Client: The target is DNA N-6-adenine-methyltransferase from Akkermansia: MNTFNTPKTEKTTNVWLTPRYVLDLLGHFDVDPCAATVRPWDCARVNYTEADNGLLLPWEGRVWLNPPYGNEAEAFMERMSMHKDGGLALIFMRSDTRWFQRCVLSRARYLFLWKGRIRFCRPDGETHGNQPNAPSCLVAWDNTEAPLLYTLQNQGLGKVAAL

The starting nanobody is: QVQLQESGGGLVQAGGSLRLSCAASERSVSKYDVGWFRQAPGREREFLAQIFSGSDDTYYAESVKDRTTISRDNAKNTVYLEMNNLNADDTGIYFCAALELTLNPRRRPPYYWGQGTQVTVSS

Here is the predicted structure of the unmutated complex.
Amino acid sequence: MNTFNTPKTEKTTNVWLTPRYVLDLLGHFDVDPCAATVRPWDCARVNYTEADNGLLLPWEGRVWLNPPYGNEAEAFMERMSMHKDGGLALIFMRSDTRWFQRCVLSRARYLFLWKGRIRFCRPDGETHGNQPNAPSCLVAWDNTEAPLLYTLQNQGLGKVAAL
Amino acid sequence: QVQLQESGGGLVQAGGSLRLSCAASERSVSKYDVGWFRQAPGREREFLAQIFSGSDDTYYAESVKDRTTISRDNAKNTVYLEMNNLNADDTGIYFCAALELTLNPRRRPPYYWGQGTQVTVSS
């Protein structure tokens, strides 16, 4: 699932997918372990959906992680924080959660804080309707992602926070 | 694909300076963002500095910015790293890396890595 902002009542399904313009900035990914079942494009070469259960499958190469909301987020973030072949996660700035504190603030090397809000897309690929209420960031655990993140900063797209 | 070769390492006295070269071949270095990293024994690679394609803008890690300069010579197809006032903590293998996002942003962004050059700082 590609949205982090869970409605209180859970009766609303907001599928907020990574827009192409963001992916075009970041280059090729080998694995997306949390791919939406209905998606306008693949974020990686290999895309695991909910039916595949990506936590139980190999994450070989550079990983793109847009984790599911709710209880499953922690498990994906924990595995991502231990992944050694590079990658980026796109998450909301929910620094008050235990998994954010442990997996991001304690283990990550870089945050990239977007200037403005990412305009997420719907399963049809369009950026219409409501957008998430929270700012998002990219997270990197591998120092080899640094050149990309500083390139984004140089382009005026946000700021790098080295952790 | 761009290929990178670092040179200019070796033994340097504490308080001294280094000037490393990252010579590119197969492709023009000016088409890439090029970064320098180092890796001390038993530690992760540490980002030091980056020079950006298209603008010659530079960025430096806070820990080294007051004594470090990155530059590019397009005629020699080479990126340089200069660092002054060396100390023992600067010992390690220094790598350059090129970021290939300017021509096809959805191809794997290989940080095309050189093989590294050893720098050893003695007291």
């Amino acid at each position: 699932m590609n949205t982090f902002n869970t409605p209180k009542t859970e009766k609303t399904t907001n599928v907020w997918l990574t827009p192409r313009y963001v992916l075009d900035l970041l280059g090729h990914f080998d694995v997306d372990p949390c791919a939406a079942t209905v998606r306008p494009w693949d974020c990686a070469r290999v895309n695991y959906t909910e039916a595949d259960n990506g936590l139980l499958l190999p994450w070989e190469g550079r990983v793109w992680l847009n984790p599911p909301y709710g209880n499953e987020a922690e498990a994906f973030m924990e595995r991502m924080s231990m992944h050694k072949d590079g990658g980026l996660a796109l998450i909301f700035m929910r620094s008050d959660t235990r998994w954010f504190q442990r997996c991001v603030l304690s283990r990550a090397r870089y945050l990239f804080l977007w200037k403005g809000r990412i305009r997420f897309c719907r399963p049809d690929g369009e950026t219409h309707g409501n957008q998430p209420n929270a700012p998002s960031c990219l997270v990197a655990w591998d120092n080899t992602e640094a050149p990309l993140l500083y390139t984004l900063q140089n382009q005026g797209l946000g700021k790098v926070a080295a952790l | 694909q761009v290929q990178l070769q670092e040179s200019g390492g070796g033994l340097v006295q504490a308080g001294g300076s280094l000037r490393l070269s990252c010579a590119a071949s197969e492709r023009s270095v000016s088409k890439y963002d090029v970064g320098w990293f180092r890796q001390a024994p038993g530690r992760e690679r540490e980002f030091l500095a980056q020079i950006f394609s298209g603008s010659d803008d530079t960025y430096y890690a806070e820990s080294v910015k007051d004594r470090t300069t990155i530059s590019r010579d397009n005629a020699k197809n080479t990126v340089y790293l200069e660092m002054n006032n060396l100390n023992a903590d600067d010992t390690g293998i220094y790598f350059c890396a090129a970021l290939e996002l300017t021509l096809n942003p959805r191809r794997r962004p290989p940080y095309y890595w050189g093989q590294g050059t050893q720098v050893t700082v003695s007291s």

Consultant: Every structure and binding effect discussed here is predicted by computation, not measured in a laboratory.

Client: Numbering each chain sequentially, what do the nanobody swaps L103->R and P109->L do?

Consultant: They rank worse. In CDR3, L103 has no lasting target contact, while P109 rests against target H28. Losing proline's rigidity may unsettle the loop, but the variant has no reliable pose to check.

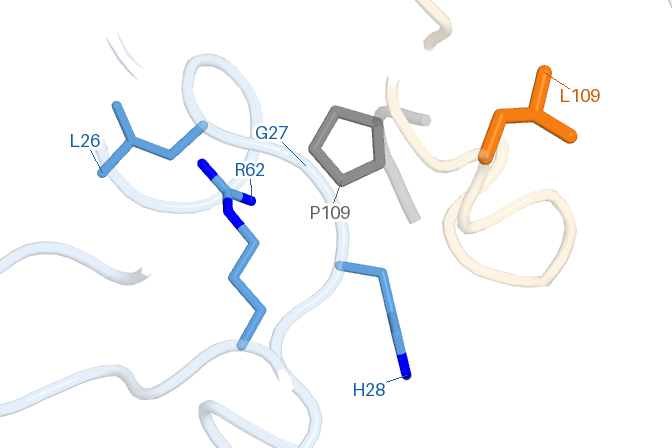
P109->L overlaid on the earlier pose near target H28 and R62, with the old side chain gray, the new orange and target residues blue. Throughout, dashed lines are the polar contacts of just the one model drawn; the text goes by what most predictions agree on, which may be fewer bonds.

Client: What about Q50->V, D57->L and Y111->S?

Consultant: Predicted affinity decreases, and placement becomes uncertain. Binder Q50 hydrogen-bonds to target T151 and the P147 backbone, which valine's side chain cannot do. Serine lacks the ring Y111 lays across target T144, E145, P147 and L148. Either could matter more than D57, which only grazes target N154.

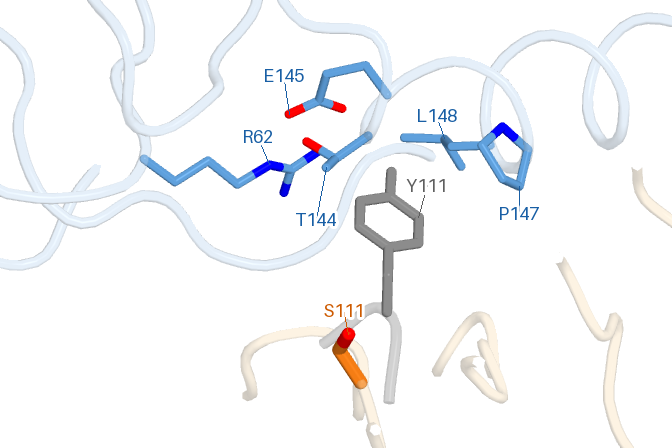
Y111->S beside target T144, E145, P147 and L148.

Client: And D33->Q, D57->Q and R106->L?

Consultant: This variant is predicted to bind more weakly, with no dependable pose. Binder D33 hydrogen-bonds to target T151, and R106 forms a salt bridge with target D24. Leucine cannot keep that bridge, a possible cost despite removing a positive charge near target R20.

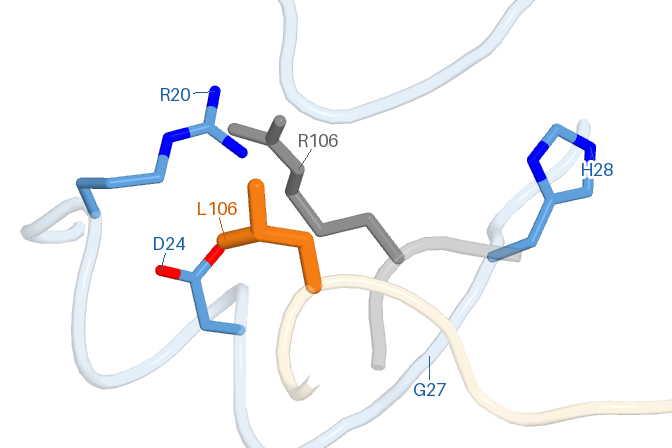
R106->L near target R20 and D24.

Client: How do R106->P, R107->N and Y111->R fare?

Consultant: They rank worse and cannot be placed confidently. The bridge to target D24 and the binder's Y111 ring are both removed. Proline might also disturb the neighboring backbone hydrogen bond from binder R107 to target H28.

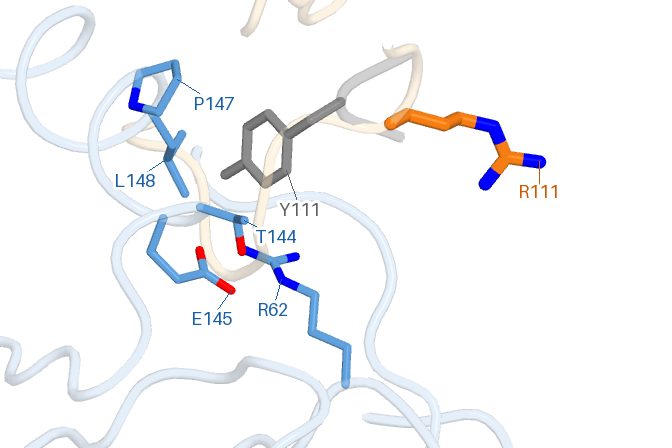
Y111->R overlaid on the earlier pose near target E145, P147 and L148.

Client: What happens with Y59->I, T102->N and L103->R?

Consultant: Predicted affinity increases greatly, and this becomes the parent sequence. In CDR2, I59 lies against target Y150 as tyrosine did. Binder positions 102 and 103 make no persistent contact before or after, and Y111 loses target T144, so contacts don't explain the gain. R103 is tolerated here, which casts suspicion on P109->L in the first step.

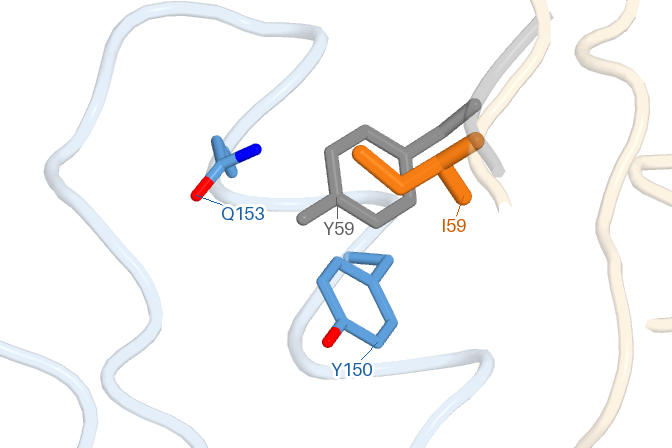
Y59->I beside target Y150 and Q153.

Client: On that parent, what about F52->Y, P105->Y and R108->N?

Consultant: They rank far worse, without a trustworthy pose. Binder F52 sits against target Y150, T151 and N154, P105 against D24, and R108 against H28. Bulkier rings or a reshaped CDR3 could spoil that fit.

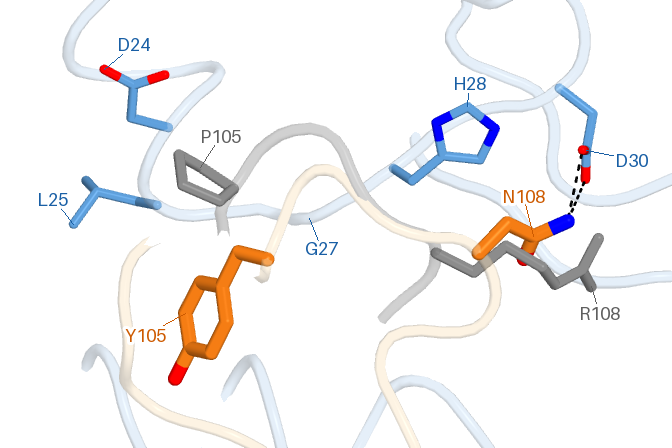
P105->Y and R108->N near target D24, H28 and D30.

Client: And P105->G, R108->G and P109->L?

Consultant: The variant is predicted to bind much more weakly, and its position is unresolved. The old side chains touch target D24, H28 and R62, respectively. Removing two prolines while adding glycines probably makes CDR3 too floppy.

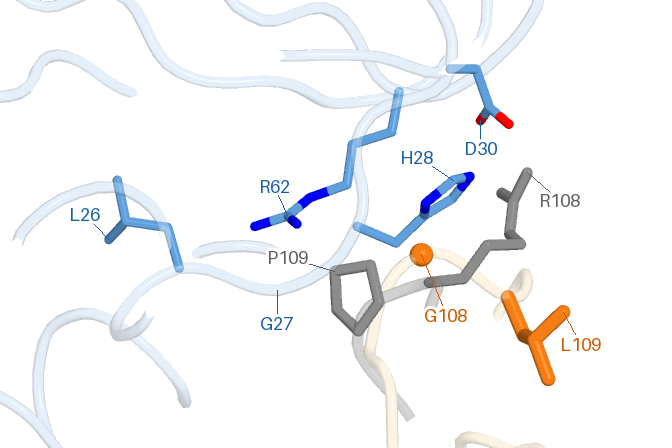
R108->G and P109->L near target H28, D30 and R62.

Client: What do F52->Y, L101->F and P109->L give?

Consultant: A large drop in predicted affinity, and no settled pose. Binder F52 and L101 both contact target T151, so enlarging both may crowd that helix, though losing the binder's P109 could also be responsible.

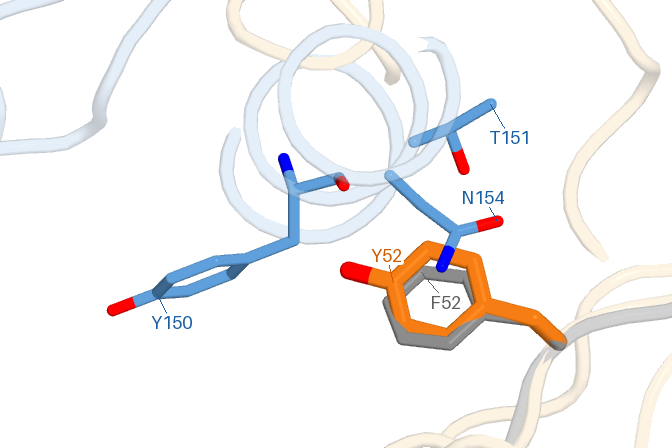
F52->Y overlaid on the earlier pose beside target Y150, T151 and N154.

Client: How about S55->A, L99->F and Y111->S?

Consultant: These rank far worse, with no clear placement. Binder S55 has no stable contact, but L99 nestles against target P147, L148 and T151, and Y111 covers P147. Phenylalanine may be too big for this largely nonpolar patch, and serine too small.

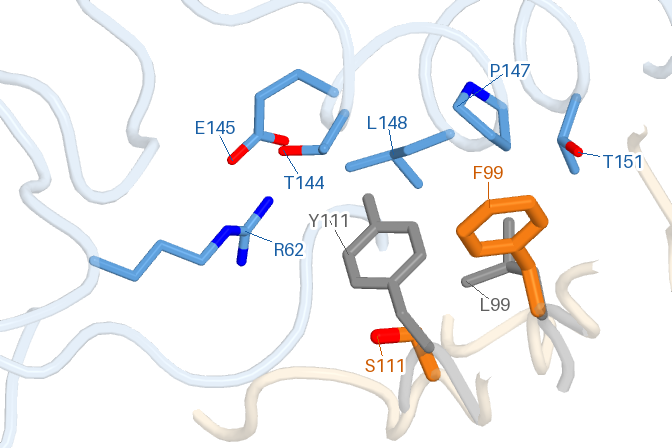
L99->F and Y111->S overlaid on the earlier pose around target P147, L148 and T151.

Client: And D33->N, F52->R and L101->T?

Consultant: The set is predicted to be strongly deleterious, leaving the pose uncertain. All three original residues touch target T151. Replacing hydrophobic side chains with charged or polar ones plausibly weakens packing there.

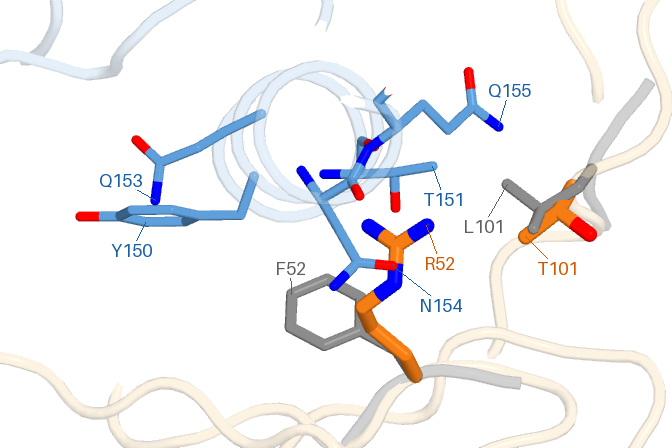
F52->R and L101->T overlaid on the earlier pose near target Y150, T151 and N154.

Client: What of I59->Y, P105->R and P109->L?

Consultant: They rank far worse. Binder Y59 still meets target Y150, but R105 only brushes D24, and L109 only skims G27, H28 and R62, where the prolines sat against D24 and R62. Binder E44 also loses a hydrogen bond to target N143. The prolines may help seat the loop.

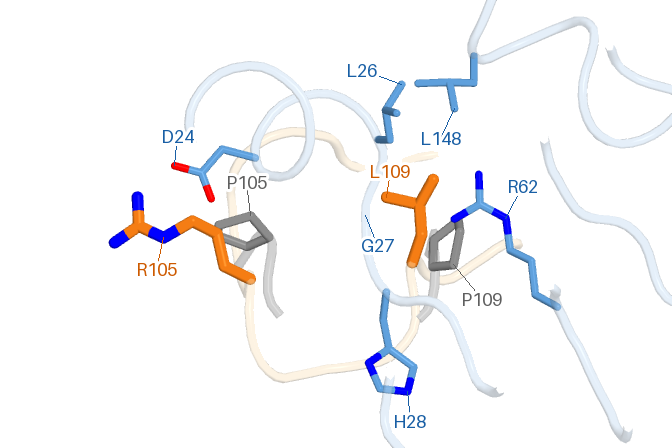
P109->L and P105->R near target D24, H28 and R62.

Client: What comes of D33->E and G54->N?

Consultant: The variant is predicted to bind more tightly and becomes the parent sequence. In CDR1, the longer E33 stays against target T151 but gives up aspartate's hydrogen bond. Binder position 54 makes no lasting contact either way, so the contacts leave this gain unexplained.

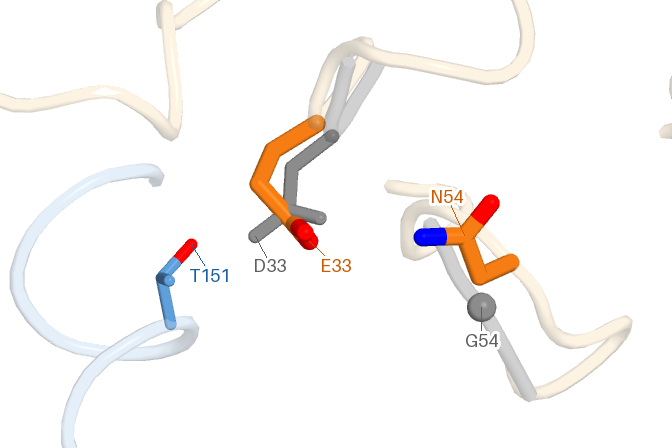
D33->E and G54->N, with target T151.

Client: From there, what about E33->D, I59->Y and R108->G?

Consultant: Predicted affinity decreases. Binder D33, Y59 and Y111 gain hydrogen bonds to target T151, Y150 and the T144 backbone, and R106 no longer sits near target R20. But glycine loses R108's salt bridge to target D30 and most contact with H28, which may outweigh those gains.

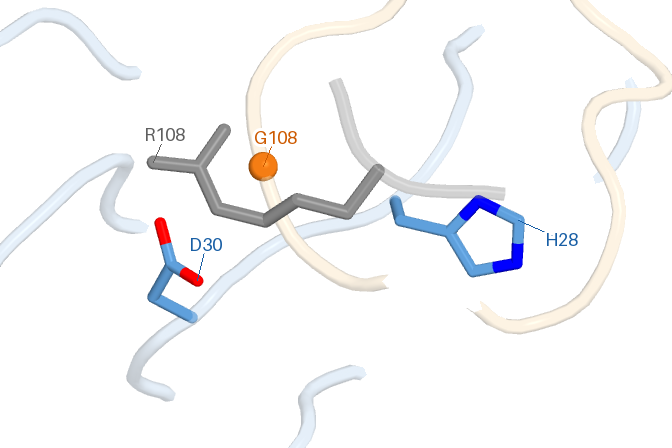
R108->G beside target H28 and D30.

Client: And L99->Q, P110->D and Y111->F?

Consultant: They rank far worse, with no convincing pose. Glutamine brings polarity where binder L99 meets target P147 and L148, and phenylalanine lacks the hydroxyl suited to Y111's hydrogen bond with target E145. Binder P110 has no regular contact but may shape the loop.

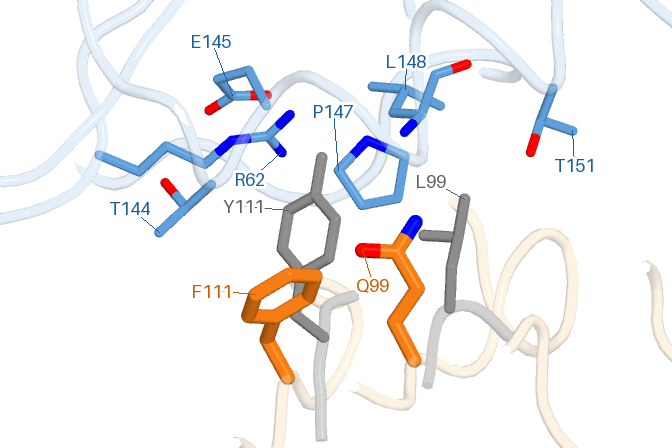
Y111->F and L99->Q near target E145, P147 and L148.

Client: How does E33->D with P109->L do?

Consultant: It is predicted to bind more weakly. Binder D33 regains its hydrogen bond to target T151, and Y111 gains one to the T144 backbone. L109 reaches target R62 and L148, where proline had no sustained contact in this parent. However, binder L99 loses L148, so the added contacts may come at the expense of existing packing.

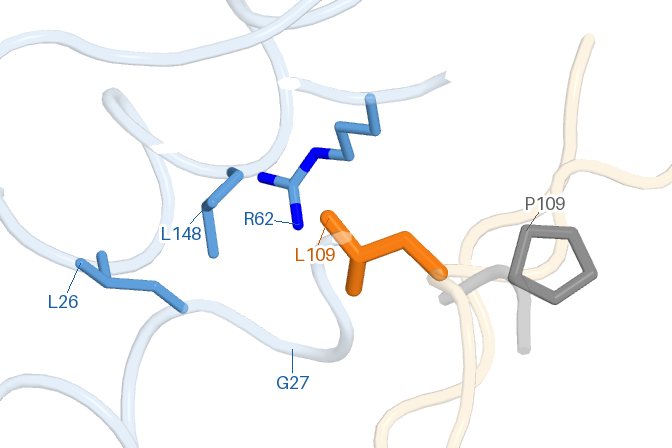
P109->L beside target R62 and L148.

Client: And E33->D, I59->Y and P110->E?

Consultant: They rank far worse, and no reliable pose emerges. The two reversions, facing target T151 and Y150, kept a pose alongside R108->G. That points tentatively to binder P110, which makes no persistent contact but may brace CDR3.

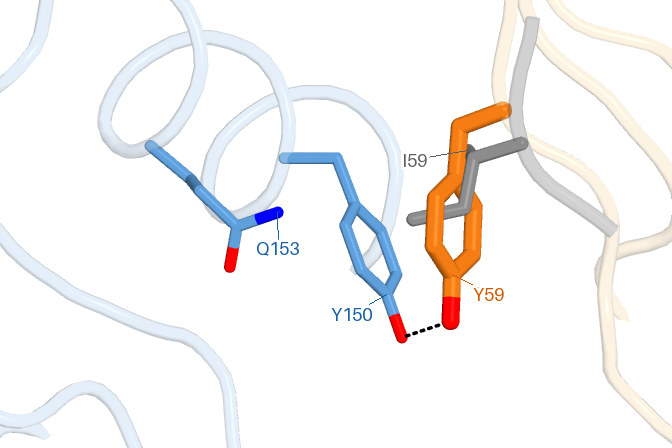
I59->Y near target Y150 and Q153.

Client: Which design is best overall?

Consultant: The one carrying D33->E, G54->N, Y59->I, T102->N and L103->R. It ranks far better than the start, with moderate confidence in its predicted interface, though no swap's contribution is isolated. Its sequence is: QVQLQESGGGLVQAGGSLRLSCAASERSVSKYEVGWFRQAPGREREFLAQIFSNSDDTIYAESVKDRTTISRDNAKNTVYLEMNNLNADDTGIYFCAALELNRNPRRRPPYYWGQGTQVTVSS

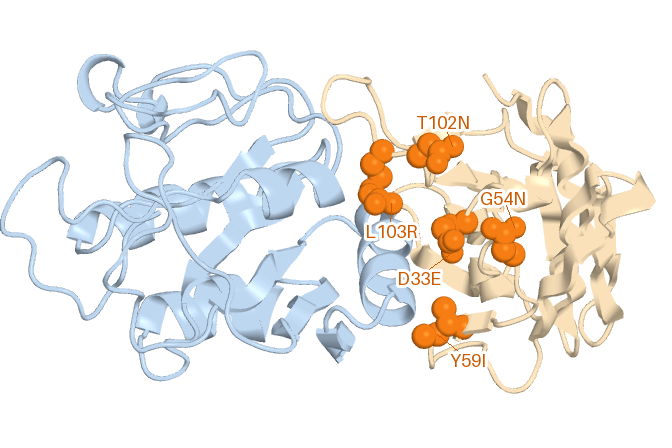
The whole final complex, with the target pale blue, the binder pale orange and side chains differing from the start as orange spheres.

Client: What does this target want from a binder?

Consultant: The predictions favor hydrophobic cover over the target helix from T144 to N154, supplied by binder F37, F47, F52, I59, L99, L101 and W113, with E33 against target T151. They favor polar partners around it: binder Q50 for target T151 and the P147 backbone, Y111 for E145, E44 for the target's R109, and the R45 backbone for N143. On the neighboring patch, binder P105 rests on target D24, while R108 meets H28 and offers a positive charge to D30.

Although the evidence comes from combined swaps, the predictions argue against replacing the binder's prolines at 105, 109 and 110, removing its arginines at 106 and 108, losing Y111, or putting bulkier or more polar side chains at 52, 99 and 101. Extra hydrogen bonds do not guarantee a better rank.